# Mutating an antibody Fv against a Marinomonas gpW family protein

A histidine sits on one helix of the target, a gpW family protein from Marinomonas, and the starting antibody Fv gathered its heavy-chain loops around that ring. All structures and outcomes described here were predicted by computation, and none was measured.

Target sequence: MTPQQKLEEAETALHELSLGKRVAKISRGGKNLEFTAANMSDLRRYINELKQQISGTQRRPMRVSQ

Starting design: VH: QVQLVQSGAEVKKPGASVKVSCRASGYNIASNITHWVRQAPGQGLEWMGWSYPKRNKTNYTQKFQGRVTLTTDTSINTAYMELSRLRPDDTAVYYCARHDPYSEAANAMDPWGQGTLVTVSS VL: QSVLTQPPSASGSPGQSVTISCTGTSNAVVDIDFLSWYQHHPGKAPKLMIYEVSKRPSGVPDRFSGSKSGNTASLTVSGLQAEDEADYYCNSPADKGRWVFGGGTKLTVL

The two are predicted to dock like this:
């Protein structure tokens, strides 16, 4: 999965929990991770990590013809 | 600063409809959940429903299904609650409230609008 | 519908502690782990005091605390002050992606 695809999956899980779903699942490192209220902060942290990865990719130096 | 500003008080007759507006500032209403909650005189807070434009979803308590419509105009950062076929027992203060899935309080309502009194009388 | 049950009233003297309970009638219907508490002074908008059972938003004094035991959440107000006199509501997501408030507790400061 691309970083953008991982972000979409993770954000969908966050939104489902925020709308009252008790358990949401995502794939990370080939394993399913479960999120609930008890570890929702871990999901938010993962989302922030993915956003940094995508933003860092978008900050690549301007290409100049050499 | 995040805030919600609601439309002014309304007086309606039974059978009419009312549409309450809730204008957000300091955040994008399209990417947030907006809850609607009312309080009738002498009663507690009653949850009515929510809308989430980013996911194109709404939900309502069973009591209001078929009478309540929740919409959003993202171009003016405003949510709306329309209640039809009004009855005298719909007299209440109606509140909108922000629910931000990305905040630390991602399952709570903060902040709330100032409230809109809707009076339904013959 | 009393999915979340609160006592109708509570009271205490200045400086004392008061605890307000909120009990889910069926844990299959209500997810108490997402429970929040709101303070409501008449004529004002409700204010978030506690989220996720025990967490305080920025700007809420630490004399407000929350806990749970089984299917009962509790709001404790210590060092009671006159401005704490208000209605207090618990709120939680319920089944089918819906939300529910408790009936409310009027806290009186004697």
């Amino acid at each position: 999965m691309t970083p953008q695809q991982k972000l979409e999956e993770a954000e969908t899980a966050l939104h489902e929990l925020s709308l009252g779903k008790r358990v949401a699942k995502i794939s990370r490192g080939g394993k399913n991770l479960e999120f609930t209220a008890a570890n929702m902060s871990d999901l938010r942290r993962y989302i922030n990590e993915l956003k940094q990865q995508i933003s860092g990719t978008q900050r690549r130096p301007m290409r100049v013809s050499q | 600063q995040v805030q919600l500003v609601q439309s002014g008080a309304e007086v309606k007759k039974p059978g009419a409809s009312v549409k309450v507006s809730c204008r957000a500032s300091g955040y994008n209403i399209a990417s947030n959940i907006t809850h609607w909650v009312r309080q009738a005189p002498g009663q507690g807070l009653e949850w009515m429903g929510w809308s989430y434009p980013k996911r194109n979803k709404t939900n309502y308590t069973q009591k209001f299904q078929g009478r309540v419509t929740l919409t959003t105009d993202t171009s003016i950062n405003t949510a709306y609650m329309e209640l039809s076929r009004l009855r005298p027992d719909d007299t209440a203060v109606y509140y909108c409230a922000r629910h931000d899935p990305y905040s630390e309080a991602a399952n709570a309502m903060d902040p709330w609008g100032q409230g809109t009194l809707v009076t339904v009388s013959s | 519908q009393s999915v979340l049950t609160q006592p109708p009233s509570a009271s205490g003297s200045p400086g004392q502690s008061v605890t307000i309970s909120c009990t889910g009638t069926s844990n299959a219907v209500v997810d108490i782990d997402f429970l929040s508490w709101y303070q409501h002074h008449p004529g004002k908008a409700p204010k978030l005091m506690i989220y996720e059972v025990s967490k305080r938003p920025s700007g809420v004094p630490d004399r407000f605390s929350g806990s749970k035991s089984g299917n009962t959440a509790s709001l404790t107000v210590s060092g009671l002050q006159a401005e704490d006199e208000a209605d207090y509501y618990c709120n939680s997501p319920a089944d089918k992606g819906r939300w529910v408030f408790g009936g409310g507790t009027k806290l009186t400061v004697l």

Numbering is sequential along each chain and follows no antibody scheme. The histidine, target His15, made hydrogen bonds with heavy-chain Tyr52, Arg55 and Tyr102. A helical turn further on, target Ser18 met heavy-chain His99, and target Leu19 lay against heavy-chain Ile33 and Trp50. The light chain touched target Gly20, Arg22, Ala37 and Met40.

Each step mutated the parent, meaning the best design so far, and was judged against it.

## Step 1: heavy-chain S103H

Heavy-chain Ser103, in CDR-H3, only grazed target Arg44 and was changed to histidine. What followed for predicted binding was no net effect. The histidine stayed just as marginal to that arginine, suggesting that the larger side chain found little to engage. The starting design remained the parent.

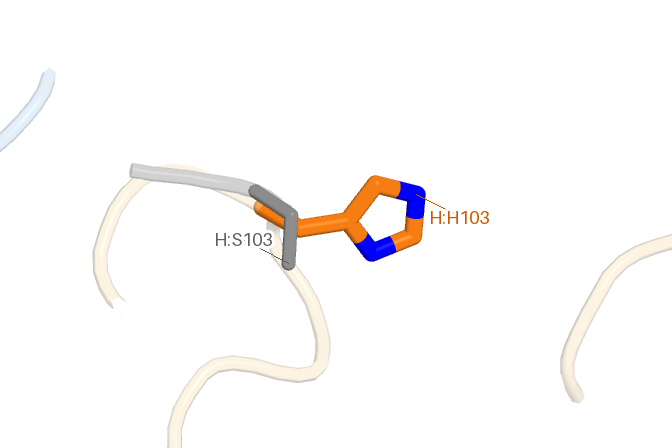
Heavy-chain S103H, with the old side chain gray and the new one orange; target residues, blue in other close-ups, are too distant to appear. Throughout, dashed lines are the polar contacts of just the one model drawn; the discussion ignores those that don't recur across predictions.

## Step 2: heavy-chain E104W

Tryptophan replaced heavy-chain Glu104, another CDR-H3 residue at the fringe of target Arg44. Predicted affinity diminished versus the parent, and the mutation was dropped. The complex could not be modelled reliably, so the cause was uncertain. Losing a negative charge near the arginine and adding bulk were both plausible costs.

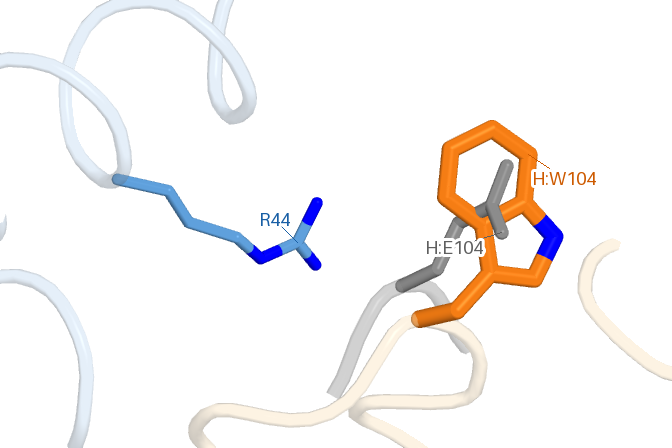
Heavy-chain E104W beside target Arg44.

## Step 3: heavy-chain N107H

Heavy-chain Asn107, in CDR-H3, had no consistent contact with the target. With histidine there, predicted binding was higher, and this design became the parent.

The ring hydrogen-bonded to the backbone of target Leu17 and rested against target Ser18 and Met40. Histidine combines polar nitrogens with a flat packing surface, which probably suited this spot near the helix end. Heavy-chain Pro101 also gained contact with target Ser18, although light-chain Val30 lost its backbone hydrogen bond to target Arg22 and light-chain Pro93 left target Gly20.

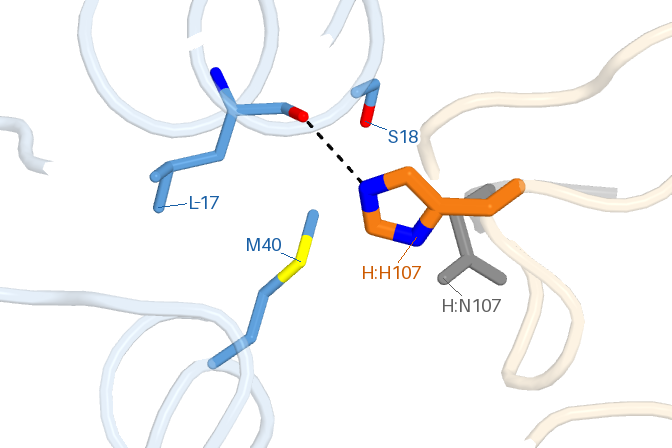
Heavy-chain N107H with target Leu17, Ser18 and Met40.

## Step 4: heavy-chain Y102W

Heavy-chain Tyr102, in CDR-H3, hydrogen-bonded to target Glu11 and His15 and lay against target Leu14 and His15. It was replaced by tryptophan. I'd call Y102W a heavy loser for predicted binding, and tyrosine stayed. No dependable binding arrangement emerged, perhaps because the fused rings did not fit the space that tyrosine occupied.

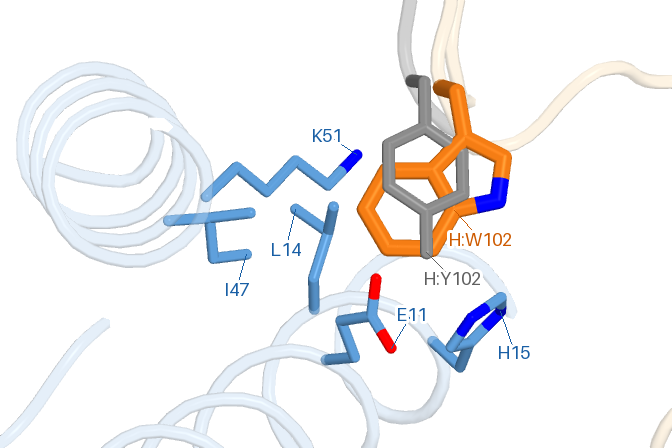
Heavy-chain Y102W with target Glu11, Leu14, His15, Ile47 and Lys51.

## Step 5: heavy-chain I33F

Heavy-chain Ile33, which leaned on target Leu19 from CDR-H1, was changed to phenylalanine. Modelled binding showed no net effect, so the parent stood. The ring covered the same leucine, apparently trading one hydrophobic contact for another. Shifts elsewhere, including a new salt bridge from heavy-chain Lys54 to target Glu11, brought no overall advantage.

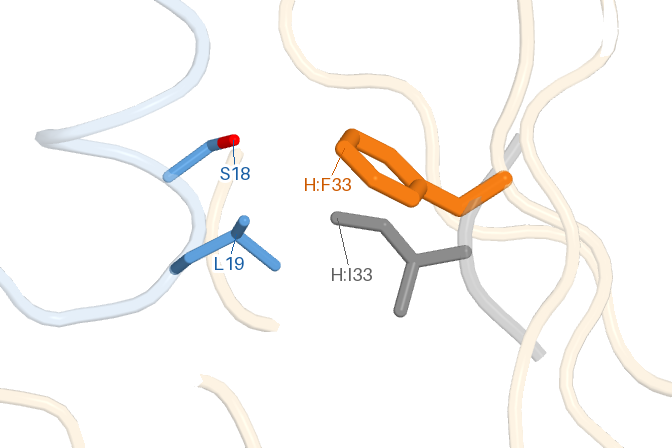
Heavy-chain I33F beside target Ser18 and Leu19.

## Step 6: light-chain W99F

Light-chain Trp99, in CDR-L3, brushed target Ser18 before becoming phenylalanine. Predicted affinity was retained from the parent, and the mutation was not adopted.

The smaller ring settled against target Leu19, while heavy-chain Ile33 lost that contact. Among other shifts, heavy-chain Lys54 paired with target Glu11 but also approached the like-charged target Lys51. Gains and losses may have cancelled.

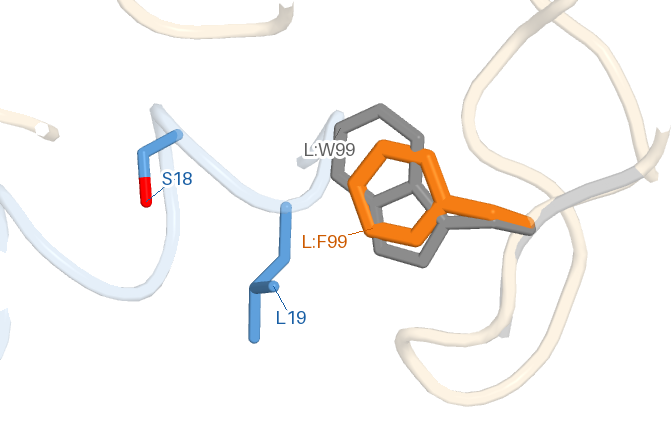
Light-chain W99F with target Ser18 and Leu19, the old binder overlaid on the new pose.

## Step 7: heavy-chain H99N

Heavy-chain His99, in CDR-H3, hydrogen-bonded to the backbone of target Ser18. With asparagine in its place, predicted binding was far lower, and the parent was kept. The Fv could not be placed with confidence. Asparagine can donate a hydrogen bond, but its shorter reach may have left the target backbone out of range.

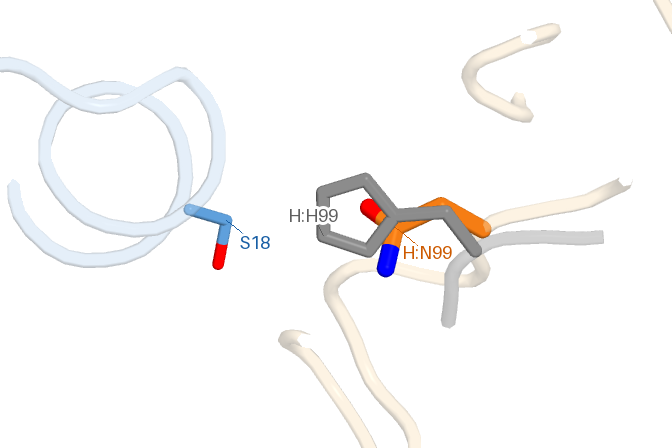
Heavy-chain H99N beside target Ser18.

## Step 8: heavy-chain Y102G

Glycine replaced heavy-chain Tyr102, which touched target Glu11, Leu14 and His15. I'd call Y102G a loser by a wide margin for computed binding, and it was discarded. There was no trustworthy structure to inspect, but glycine offers no side chain for packing and could also have loosened CDR-H3.

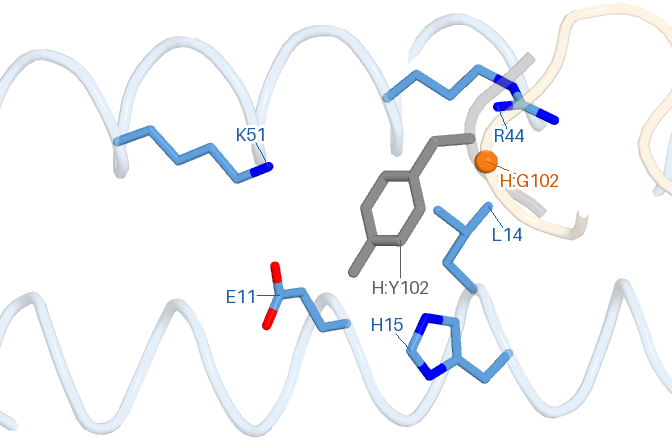
Heavy-chain Y102G with target Glu11, Leu14, His15, Arg44 and Lys51.

## Step 9: light-chain V30N

Light-chain Val30, in CDR-L1, by now only skimmed target Arg22 and was changed to asparagine. What followed for predicted binding was impairment, so valine stayed.

Asparagine engaged the arginine no more closely, and light-chain Asn27 lost its backbone hydrogen bond to it. Valine may have helped hold the loop in shape. A salt bridge gained between heavy-chain Lys54 and target Glu11 did not compensate.

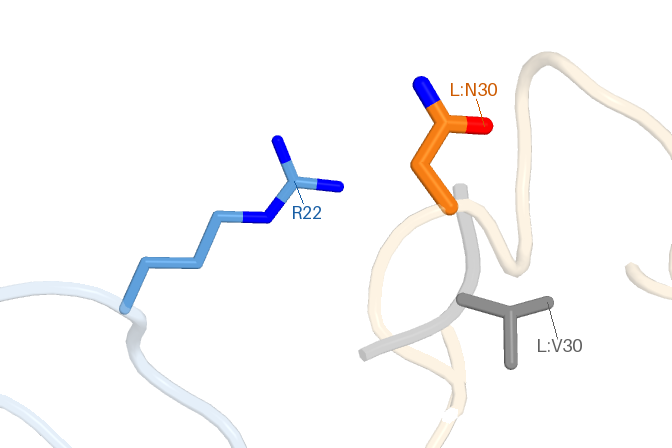
Light-chain V30N beside target Arg22.

## Step 10: heavy-chain H107F

Phenylalanine replaced heavy-chain His107, which hydrogen-bonded to the backbone of target Leu17 and touched target Ser18 and Met40. Predicted affinity diminished sharply versus the parent, and histidine was kept.

No reliable complex emerged. Phenylalanine offers a ring without polar atoms, whereas the original asparagine offered polar atoms without a ring. Histidine's advantage over both suggested that this position rewarded shape and hydrogen bonding together.

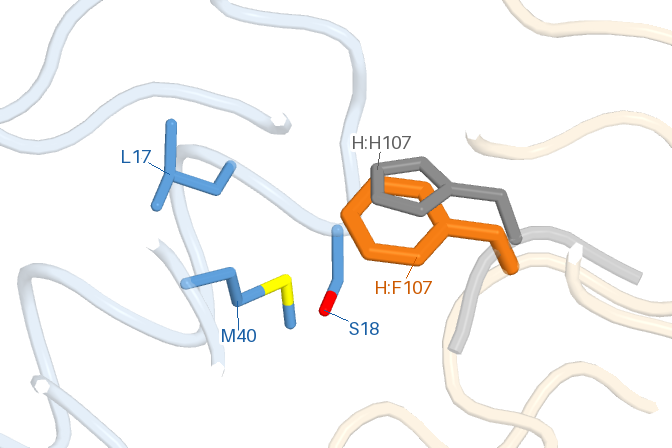
Heavy-chain H107F with target Leu17, Ser18 and Met40.

## Step 11: heavy-chain H99Q

Heavy-chain His99, still hydrogen-bonded to the backbone of target Ser18, became glutamine. For H99Q, predicted binding was higher, making heavy-chain H99Q/N107H the parent.

Glutamine preserved the bond, and heavy-chain Ile33 gained contact with target Ser18. Glutamine's amide nitrogen can reach about as far as histidine's outer ring nitrogen, which could explain why it served where asparagine had not. The contacts said less about why it surpassed histidine.

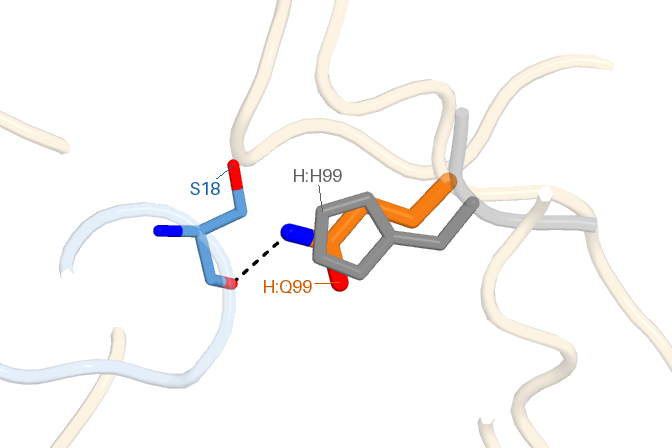
Heavy-chain H99Q beside target Ser18.

## Step 12: heavy-chain I33N

Heavy-chain Ile33, now resting on target Ser18 and Leu19, was replaced by asparagine. I'd call I33N a winner for predicted binding, and heavy-chain I33N/H99Q/N107H became the parent.

The amide exchanged that packing for a hydrogen bond to target His15, and the CDR-H2 contacts shifted. Heavy-chain Trp50 met that histidine, while heavy-chain Lys54 and Arg55 formed salt bridges with target Glu11 and Glu16, respectively. Losses included the hydrogen bond from heavy-chain Tyr52 to target His15. A small polar partner for the histidine probably let the surrounding loops settle more favorably.

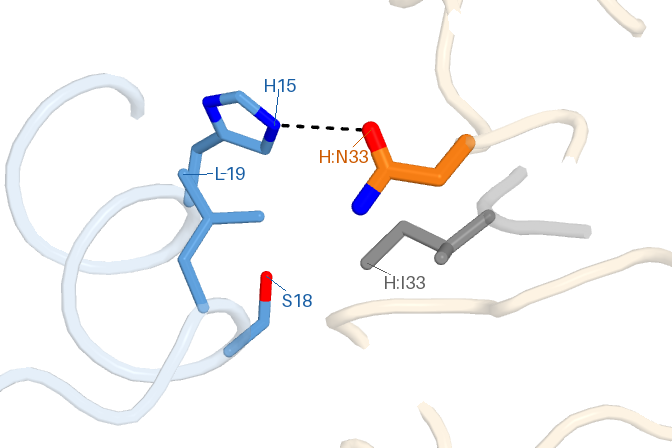
Heavy-chain I33N with target His15, Ser18 and Leu19.

## Step 13: heavy-chain N33L

Heavy-chain Asn33, hydrogen-bonded to target His15, was changed to leucine. Severe impairment of modelled binding followed, and the parent stood.

Leucine made only glancing contact with target Leu19. Heavy-chain Arg55 gave up its bonds to target His15 and Glu16 for others to target Glu8 and Thr12. Because leucine resembles asparagine in shape, the result pointed to the amide's polarity as the useful feature.

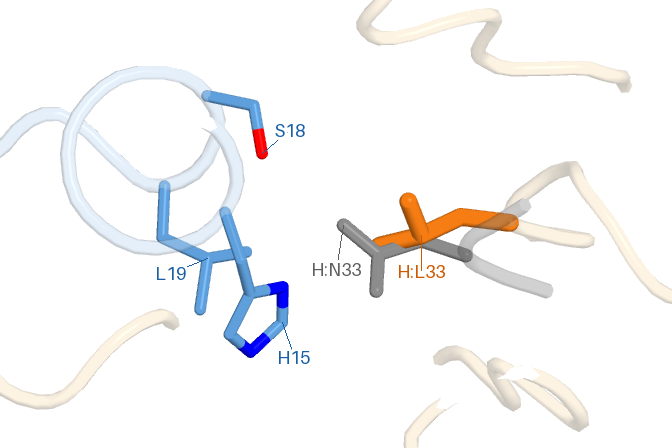
Heavy-chain N33L with target His15, Ser18 and Leu19.

## Step 14: heavy-chain N33G

Glycine next replaced heavy-chain Asn33, the partner of target His15. Computed affinity diminished greatly versus the parent, so asparagine stayed.

Glycine made no lasting target contact. Heavy-chain Trp50 left target His15, and heavy-chain Pro101 lost its backbone hydrogen bond to target Arg44, although CDR-H3 picked up contacts with the histidine. Asparagine's benefit therefore seemed to involve more than removing isoleucine's bulk.

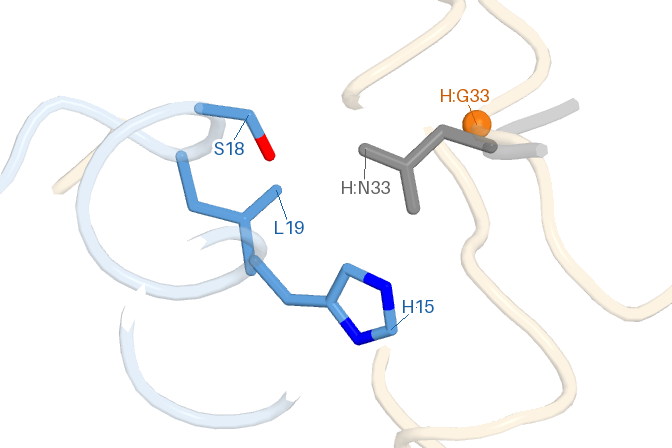
Heavy-chain N33G with target His15, Ser18 and Leu19.

## Step 15: heavy-chain S103T

In this parent, heavy-chain Ser103 made a backbone hydrogen bond to target Arg44. With threonine there, predicted binding was steady, and serine was kept. The bond persisted, as might be expected of a main-chain interaction. Neighboring heavy-chain Tyr102 lost its own backbone bond to that arginine at no evident cost.

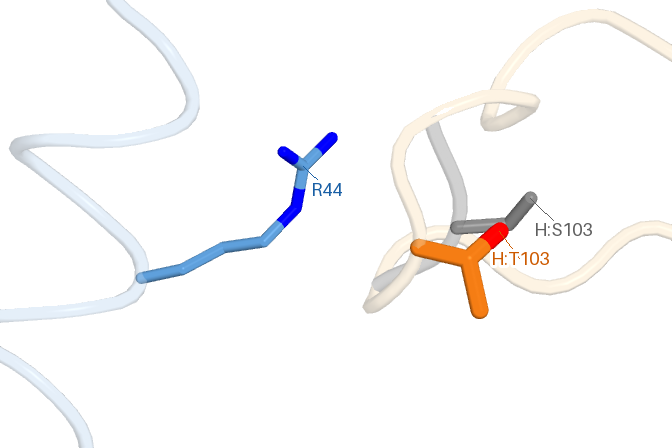
Heavy-chain S103T beside target Arg44.

## Step 16: heavy-chain S103W

Tryptophan replaced heavy-chain Ser103, whose backbone held target Arg44. I'd call S103W neutral for predicted binding, and it was not carried forward. The backbone bond survived, and heavy-chain Ala106 gained contact with target Met40. Tolerance of histidine, threonine and tryptophan suggested that this side chain pointed away from the interface.

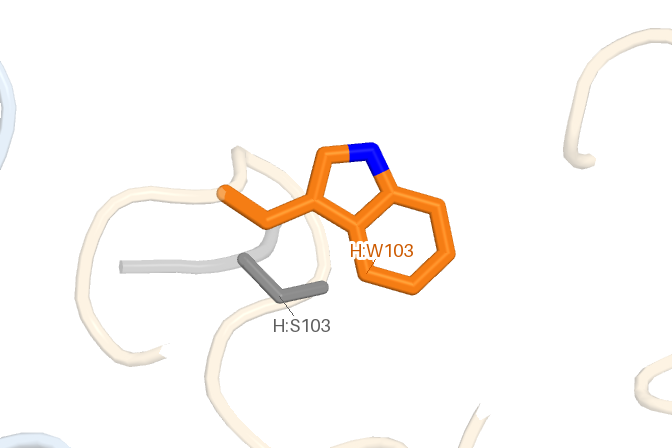
Heavy-chain S103W, with no target residue near enough to be drawn.

## Step 17: heavy-chain W50Y

Heavy-chain Trp50, in CDR-H2, lay across target His15 and Leu19 and was changed to tyrosine. No net effect on predicted binding followed, and the parent was unchanged. Tyrosine kept the leucine contact but not the histidine contact, so a smaller aromatic ring appeared sufficient.

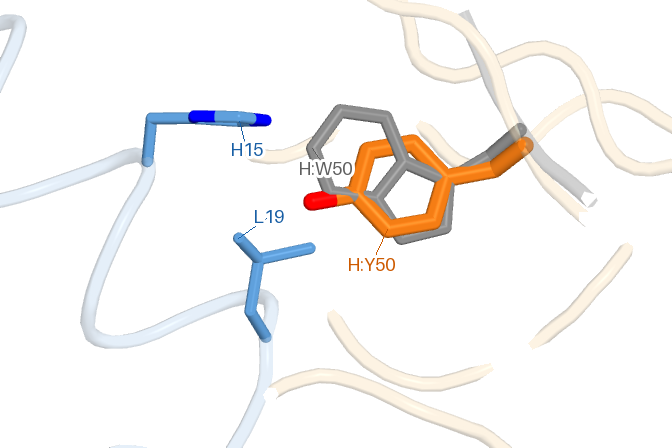
Heavy-chain W50Y with target His15 and Leu19.

## Step 18: heavy-chain Y102F

Phenylalanine replaced heavy-chain Tyr102, which now hydrogen-bonded to target Glu11, rested on target Leu14 and Ile47, and held target Arg44 through its backbone. Predicted affinity was retained from the parent, which stayed in place.

The bond to target Glu11 disappeared, but the backbone bond remained, and the ring nestled against target Leu14, Arg44, Ile47 and Asn48. Alongside the tryptophan and glycine results in an earlier parent, this suggested that ring fit mattered more than the hydroxyl.

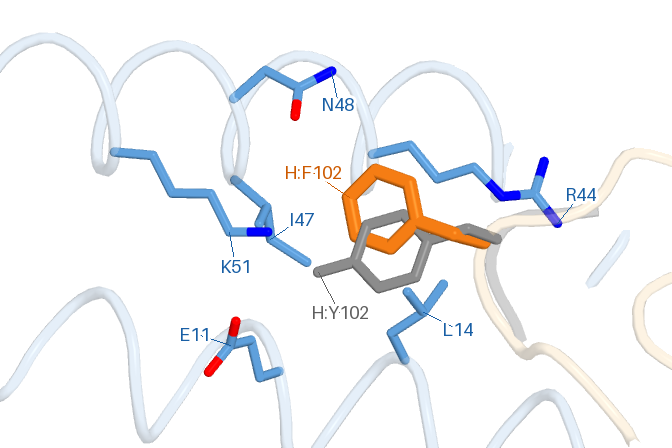
Heavy-chain Y102F with target Glu11, Leu14, Arg44, Ile47, Asn48 and Lys51.

## The final design: heavy-chain I33N/H99Q/N107H

The best design carried heavy-chain I33N/H99Q/N107H with an unchanged light chain. Its predicted binding was far better than that of the starting design, and its interface was modelled with confidence.

Final design: VH: QVQLVQSGAEVKKPGASVKVSCRASGYNIASNNTHWVRQAPGQGLEWMGWSYPKRNKTNYTQKFQGRVTLTTDTSINTAYMELSRLRPDDTAVYYCARQDPYSEAAHAMDPWGQGTLVTVSS VL: QSVLTQPPSASGSPGQSVTISCTGTSNAVVDIDFLSWYQHHPGKAPKLMIYEVSKRPSGVPDRFSGSKSGNTASLTVSGLQAEDEADYYCNSPADKGRWVFGGGTKLTVL

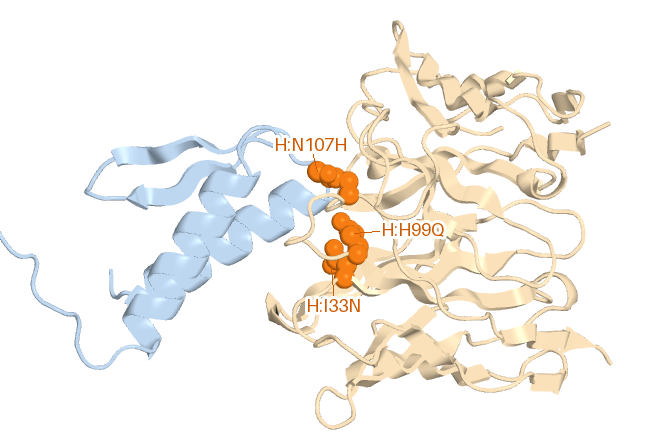
The whole final complex, with the target pale blue, the binder pale orange and the side chains that differ from the start as orange spheres.

## What this target wants from a binder

The predictions favored well-placed polar side chains along the target helix: heavy-chain Asn33 for target His15, heavy-chain Gln99 for the backbone of target Ser18, and heavy-chain His107 for the backbone of target Leu17. They also favored tyrosine or phenylalanine at heavy-chain position 102, against target Leu14 and Ile47.

Around this core, aromatic rings at heavy-chain position 50 and light-chain position 99 covered target Leu19, with some freedom in size. The CDR-H3 backbone held target Arg44, while the side chain at heavy-chain position 103 mattered little. Heavy-chain Lys54 and Arg55 complemented target Glu11 and Glu16, though neither was tested by mutation.

The predictions argued most strongly against leucine or glycine at heavy-chain position 33, asparagine at 99, tryptophan or glycine at 102, and phenylalanine at 107. They also disfavored heavy-chain E104W and light-chain V30N, so a residue with little target contact was not necessarily free to change.